How can one binder suit a surface where greasy side chains sit among acids and histidines, next to a strand with backbone groups available for hydrogen bonding? That is the problem posed by this site on an MbcA/ParS/Xre antitoxin family protein from Vibrionaceae. The binder is a 125-residue nanobody. All structures and binding outcomes here are computed, not measured.

Target sequence: MNIKHINHHISEMILDLFDGDMDMAEEWLCTPKCFLNNETPLDALTTSGGANRVVEAIQRIKRGDFS

Starting nanobody: QVQLVESGGGVVQPGRSLRLSCAASGSTDGILGMGWYRQAPGKQRELVASIPTLNGYTNYADSVKGRFTISRDNSKNTMYLQMNSLKPEDTAVYYCYAVELRRLGRSSGDIYIYWGQGTQVTVSS

Predicted starting complex, target first:
């Protein structure tokens, strides 16, 4: 049985983006993003480079590059 | 913790169908979504299909669109992959996965990805 723990700092970045609102974080994680080639952040996290792709997505949102 | 058990694999002829199942048990409340990866010998693991818990934004690899359908029965914590019009290129070990968001505090948490053992699908004449 294989378990992958995503870096805690990245998990914190995701939750902090929504001020700890778990429903908003879950909705964001489950919604396709154009800058992820129409993948969800959730799916991106399952890939070997996915943590970096999700970090970049969060940074774009913080710069005002929405969605 | 979450445990995943795949079933439904087998050997079938081209053009036939199979239905894979993935049952989730344990502490399943934090699961945000589930899906299937597959790995053929000598190839990298590839995403086949995914289904989030909260909405209907299912995702499919281009190679399976129109042939495979992912669905979920929340009352049984079970995900299904209906595989129609199977081709030899679909031959692979299919792995179920689940993603959990676990709360640790007011605005903190951890993300875990769980993987099943895999089930073999072989499409050959």
């Amino acid at each position: 049985m294989n378990i992958k723990h995503i870096n805690h700092h990245i998990s914190e970045m995701i939750l902090d983006l929504f001020d700890g609102d778990m429903d908003m974080a879950e909705e964001w994680l489950c919604t396709p993003k154009c800058f992820l080639n129409n993948e969800t952040p959730l799916d991106a996290l399952t890939t070997s480079g996915g943590a970096n792709r999700v970090v970049e997505a969060i940074q774009r949102i913080k710069r005002g590059d929405f969605s | 913790q979450v445990q995943l058990v795949e079933s439904g694999g087998g050997v079938v002829q081209p053009g036939r169908s199979l239905r894979l199942s993935c049952a989730a048990s344990g502490s399943t409340d934090g699961i945000l979504g589930m899906g299937w990866y597959r790995q053929a010998p000598g190839k990298q693991r590839e995403l086949v299909a995914s289904i989030p818990t909260l909405n209907g934004y299912t995702n499919y690899a281009d190679s399976v669109k129109g042939r495979f359908t992912i669905s979920r029965d929340n009352s049984k914590n079970t995900m299904y992959l209906q595989m129609n019009s199977l081709k030899p290129e679909d031959t692979a070990v299919y792995y179920c996965y689940a993603v959990e968001l676990r709360r640790l505090g007011r605005s903190s948490g951890d993300i875990y990805i769980y993987w099943g053992q895999g089930t073999q699908v072989t499409v050959s004449s």

Residues are numbered sequentially along each chain, without an antibody numbering scheme. Every substitution is in the binder, and each variant is made from, and compared with, the best design so far.

## S108V

What does S108V do to affinity for the target?

Result: It reduces predicted affinity. Binder S108, in CDR3, only grazes target L15, and valine does little more, brushing target H8 and L15. The variant probably gives up a well-solvated hydroxyl without burying the methyl groups it gains. The starting design stays.

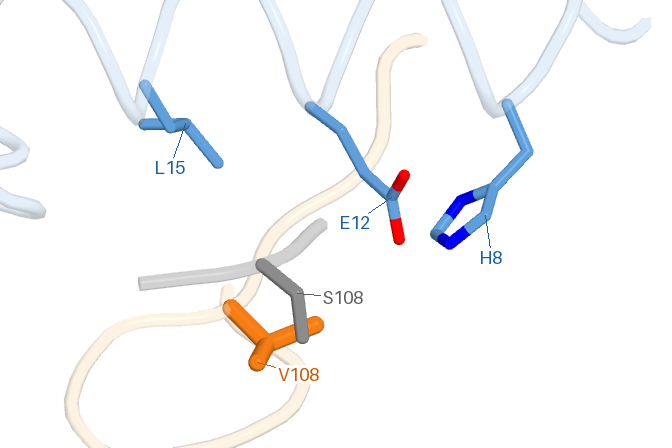
S108V beside target H8, E12 and L15, with the old side chain gray, the new one orange and target residues blue. Throughout, dashed lines are the polar contacts of just the one model drawn; a bond that most other predictions lack is treated as absent in the text.

## G33L

Would you expect G33L to loosen the binder's hold?

Result: No, it tightens the modelled hold. Binder G33, in CDR1, has no side chain and scarcely reaches target L42. Leucine rests against both L42 and D43 on that target helix, suggesting that it fills unused space and buries nonpolar surface. G33L is carried forward.

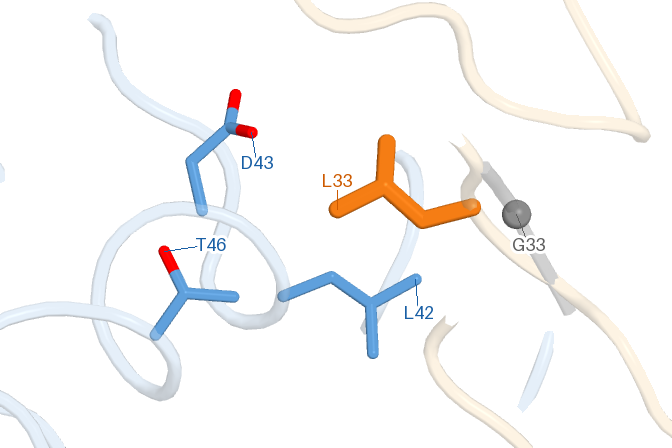
G33L with target L42, D43 and T46.

## P52T

Is binding increased, decreased or unchanged by P52T?

Result: About unchanged, as predicted here. Proline and threonine at this CDR2 position both lie against target C30. Binder Y57 gains a hydrogen bond to the backbone of target N38 and contact with target T40, while binder L101 loses contact with target E26. These changes may offset each other, and the variant is set aside.

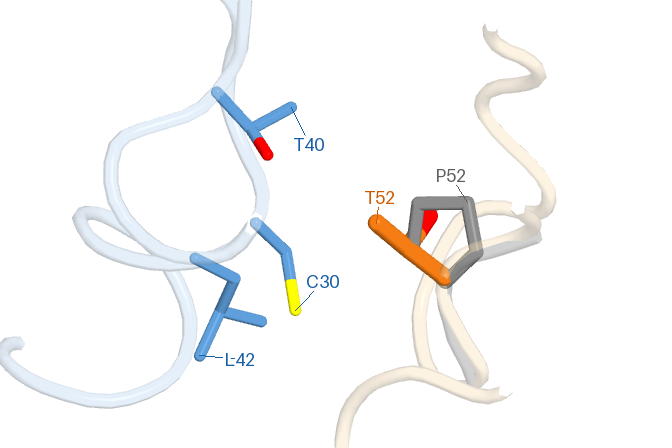
P52T with target C30, T40 and L42.

## D110W

Which word fits the D110W variant's binding: stronger or weaker?

Result: Far weaker, by prediction. Binder D110, in CDR3, nestles against target H5 and H8 and hydrogen bonds to both. With tryptophan, no reliable bound structure emerges. A small carboxylate suits histidine partners, and a bulky indole presumably cannot reproduce that arrangement. D110 stays.

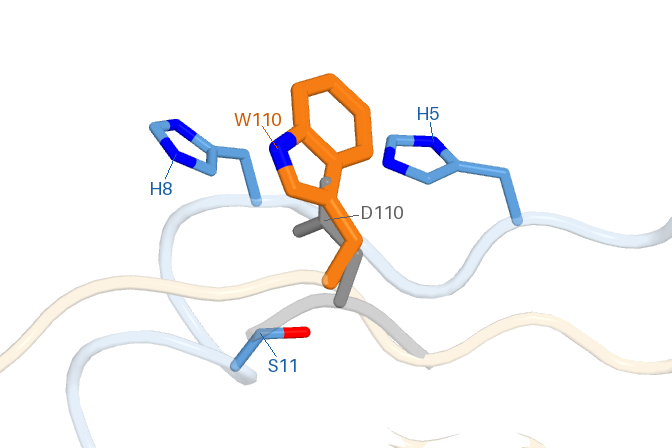
D110W with target H5, H8 and S11.

## S108Q and D110Y

Would S108Q together with D110Y make the binder better?

Result: Probably not; it looks far worse in the model. In the best design so far, binder S108 hydrogen bonds to target E12, whereas glutamine merely skims target M22. Tyrosine at 110 still touches target H8 but loses the hydrogen bonds to both histidines. Binder P52 and L54 also lose contacts. The loss of polar pairing in CDR3 is a plausible cause, though neither substitution is isolated. Neither is kept.

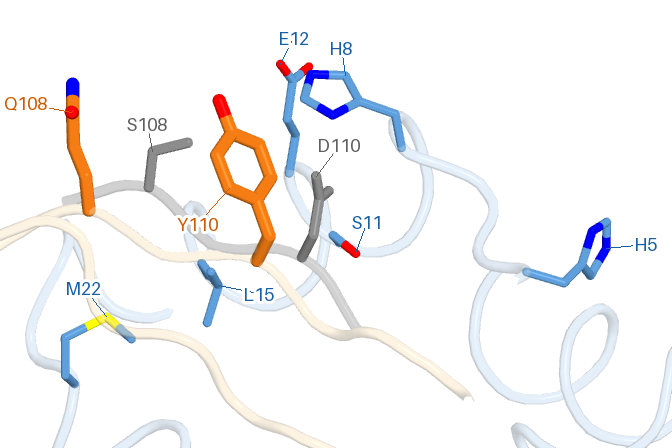
S108Q and D110Y with target H5, H8, S11, E12, L15 and M22.

## Y114M

A basic question: what does Y114M do to affinity?

Result: It lowers computed affinity. Binder Y114, at the end of CDR3, leans on I3 in the target's strand, and methionine does too. Nearby, binder W115 gains contact with target I3 while binder I113 loses contact with target K4. A flat, rigid ring may support this stretch better than a flexible chain. Tyrosine is retained.

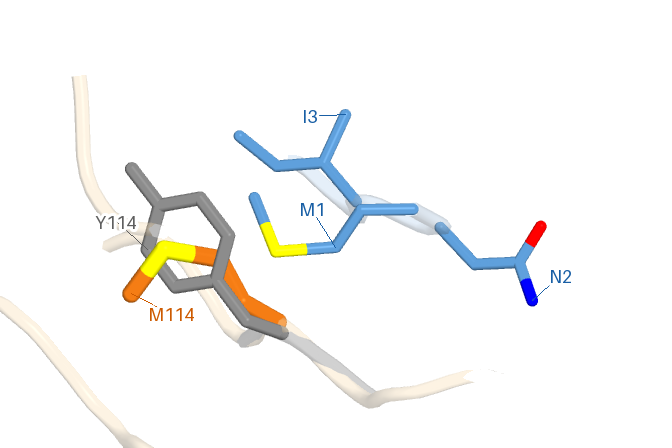
Y114M with target M1, N2 and I3.

## L32F

Would you expect L32F to loosen the hold on the target?

Result: Yes, the predicted hold loosens. Binder L32, in CDR1, touches target E26 and L42, and phenylalanine adds target L29 and C30. However, binder L33 loses contact with target D43, and hydrogen bonds disappear from binder S50 to target D43 and from binder Y37 to the backbone of target T46. The larger ring seems to gain its contacts at its neighbours' expense, so L32 stays.

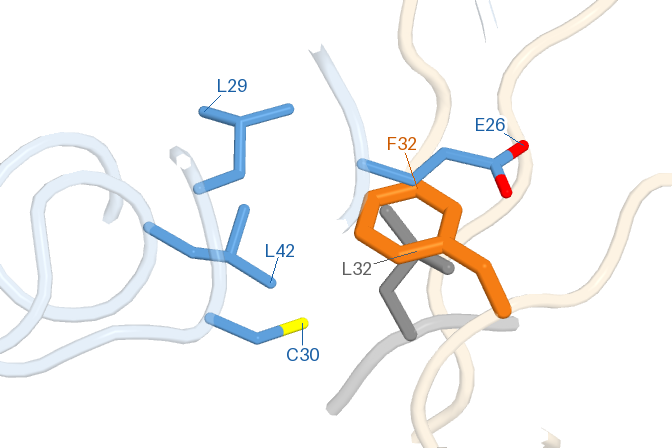
L32F with target E26, L29, C30 and L42.

## L32S and N55S

How would you classify binding with L32S and N55S: increased, decreased or unchanged?

Result: Greatly decreased in the calculation. Binder L32 ordinarily sits against target E26 and L42, while binder N55, in CDR2, hydrogen bonds to the backbone of target C30. The variant cannot be placed on the target with confidence. Serine may be too short for either job, but the two effects cannot be separated. Both substitutions are dropped.

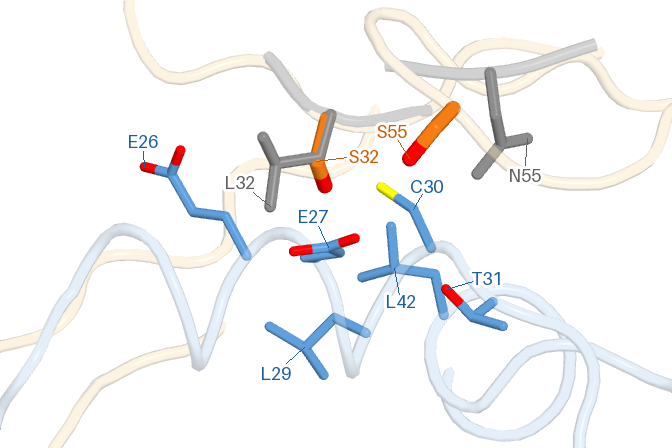
L32S and N55S laid onto the earlier design's pose, with target E26, E27, L29, C30, T31 and L42.

## L32P

Pick a word for the L32P variant's binding: stronger or weaker?

Result: Much weaker, by prediction. No dependable complex emerges to show what replaces leucine's contacts with target E26 and L42. Proline has less reach and restricts the backbone, which could distort CDR1. Taken with the phenylalanine variant, this suggests that the position needs leucine's size and shape as well as its nonpolar character. Leucine remains.

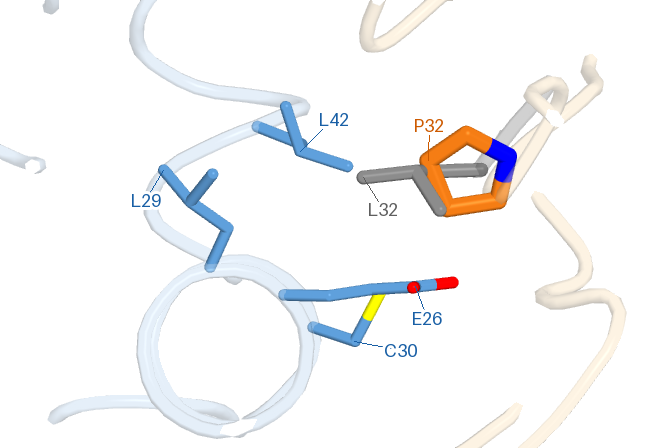
L32P with target E26, L29, C30 and L42.

## N59R

Would N59R make the binder better?

Result: Probably not; its modelled binding is far worse. Binder N59, in CDR2, hydrogen bonds to target D43. Arginine instead lies against target E39 without forming a salt bridge, and binder L54 and N55 lose their contacts with target C30. A positive charge might seem to suit these acids, but the long side chain apparently unsettles the loop. N59 stays.

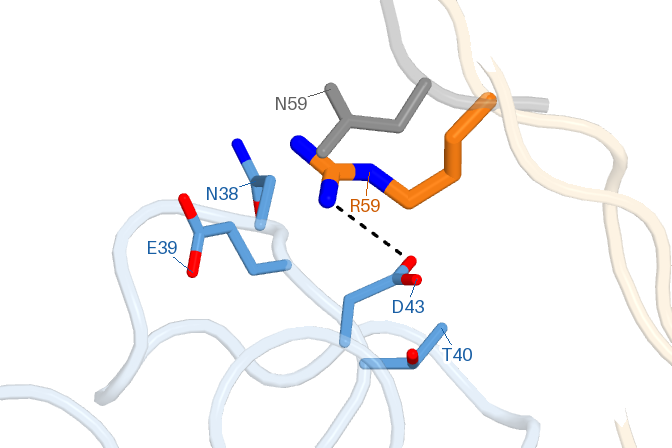
N59R with target N38, E39, T40 and D43.

## Y114D

What happens to affinity with Y114D?

Result: Predicted affinity falls sharply. Binder Y114 covers target I3, while the aspartate variant has no convincing bound arrangement. A short, charged side chain is probably a poor partner for isoleucine. That fits the smaller penalty for methionine, which at least remains hydrophobic. Y114 is kept.

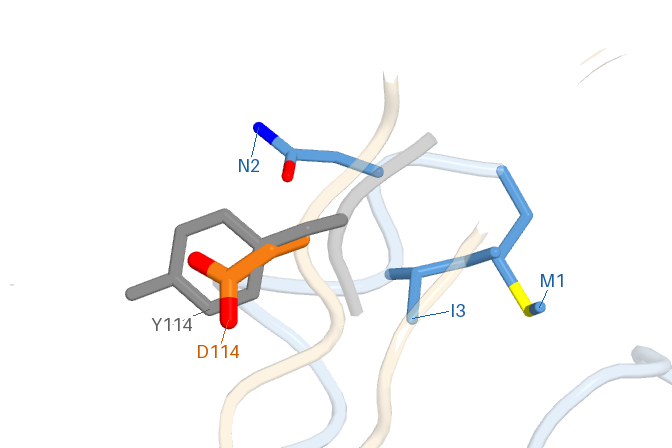
Y114D with target M1, N2 and I3.

## N55F

Should N55F be expected to loosen the binder's hold?

Result: Yes, the computed hold loosens greatly. Binder N55 hydrogen bonds to the backbone of target C30, and with phenylalanine the binder's placement becomes uncertain. The ring has no polar group to stand in for the amide, and its bulk may also disturb CDR2. Asparagine stays.

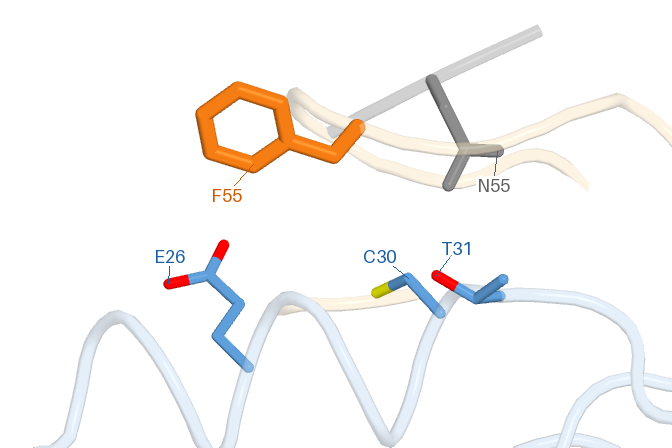
N55F with target E26, C30 and T31.

## G109A

Does G109A leave binding increased, decreased or unchanged?

Result: Increased, according to the model. Binder G109, in CDR3, makes only glancing contact with target H8, S11, E12 and L15. Alanine settles against target M22, and its backbone hydrogen bonds to target S11. Binder D110 also gains a hydrogen bond to that serine, while binder I111 trades its own for packing. The methyl group may both add nonpolar contact and steady the loop. G109A joins G33L.

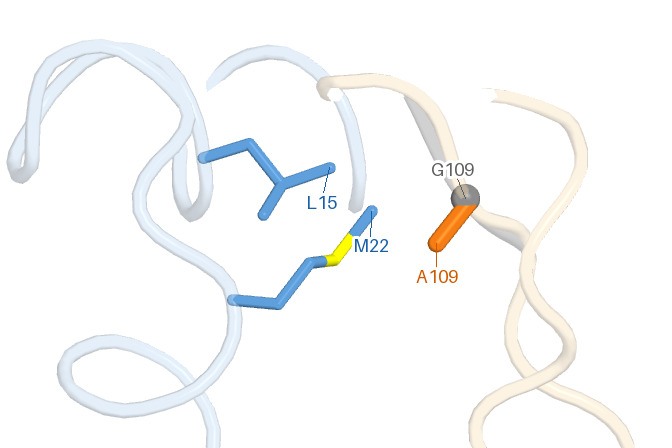
G109A with target L15 and M22.

## P52T and Y112F

Which describes binding with P52T and Y112F: stronger or weaker?

Result: Stronger, by prediction. In CDR3, binder Y112 touches target H5, whereas phenylalanine touches both H5 and I3. Threonine at 52 preserves contact with target C30, binder Y57 again engages target N38 and T40, and binder L101 reaches target L29. Losing the hydroxyl may let the ring at 112 sit better beside isoleucine. P52T alone makes little difference in an earlier design, but Y112F is never tested alone, so the gain belongs to the pair. Both are carried forward.

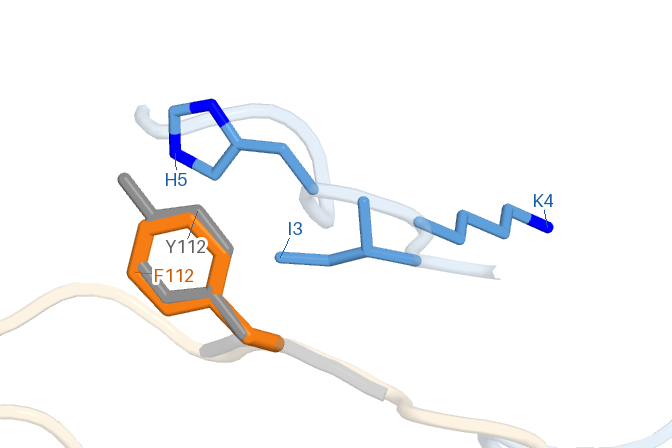
Y112F with target I3, K4 and H5.

## T53I and L54R

Would T53I with L54R improve the binder?

Result: Probably not; predicted binding looks about the same. In CDR2, neither residue at 53 makes lasting contact with the target. Binder L54 rests on target E26 and C30, and arginine keeps those contacts while forming salt bridges with target D23, E26 and E27. Binder R103, however, loses its salt bridge to target D23. Competition between the arginines and the cost of stripping water from charges may cancel the benefit. Neither substitution is kept.

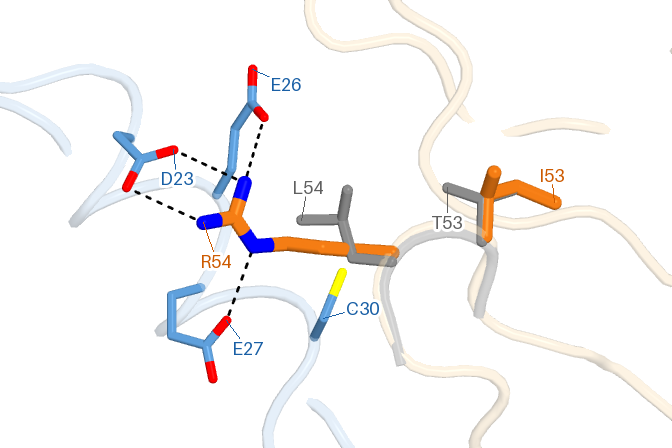
T53I and L54R with target D23, E26, E27 and C30.

## Y57A and A109L

What do Y57A and A109L together do to affinity?

Result: They reduce expected affinity. Alanine at binder 57, in CDR2, still touches target P32 but loses tyrosine's contact with target T40 and its hydrogen bond to the backbone of target N38. Leucine at binder 109 exchanges target M22 for target S11 and L15, with a backbone hydrogen bond to target H8. Binder V99, L101 and S107 lose contacts, although others appear elsewhere. Either the missing ring or a displaced CDR3 could be responsible, and the pair is dropped.

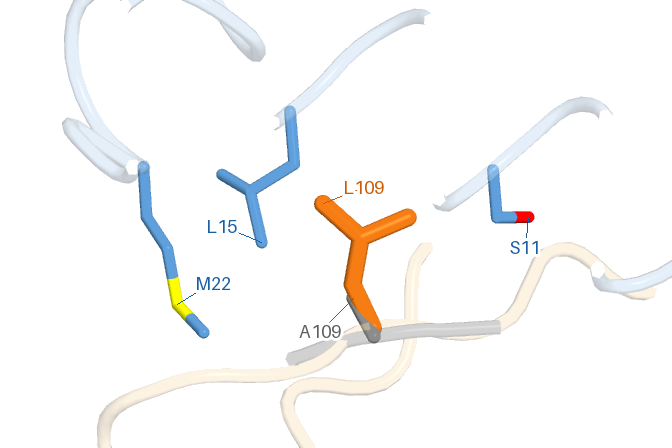
A109L with target S11, L15 and M22.

## The resulting design

The best design overall carries G33L, P52T, G109A and Y112F. It is predicted to bind far better than the starting nanobody, and its interface is modelled with confidence.

Final sequence: QVQLVESGGGVVQPGRSLRLSCAASGSTDGILLMGWYRQAPGKQRELVASITTLNGYTNYADSVKGRFTISRDNSKNTMYLQMNSLKPEDTAVYYCYAVELRRLGRSSADIFIYWGQGTQVTVSS

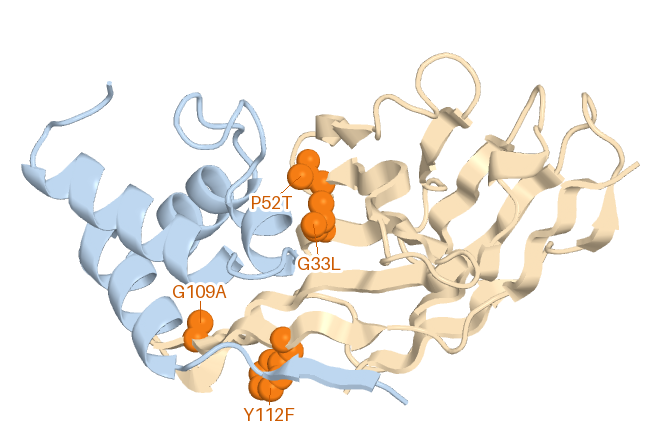
The whole final complex, with the target pale blue, the binder pale orange and side chains that differ from the start as orange spheres.

## What does this target want from a binder?

The predictions favor a binder that pairs backbone to backbone with the target's N-terminal stretch, as binder I111, I113 and W115 do with target I6, K4 and N2. Around that pairing, they favor aspartate at binder 110 for target H5 and H8, aromatic rings at 112 and 114 for target I3, and a small alanine at 109 beside target M22.

Over the target's helices, the models prefer leucines at binder 32 and 33 against target L42. In CDR2, they favor asparagine at 55 for the backbone of target C30, and asparagine over arginine at 59. Binder S50 and Y57 supply further hydrogen bonds, to target D43 and the backbone of target N38.

The predictions argue against replacing compact hydrogen bonding residues at binder 55, 59 or 110 with bulky ones, putting phenylalanine or proline at 32 or valine at 108, and removing the ring at 114. Extra contacts and salt bridges appear to offer little when they displace ones the binder already makes.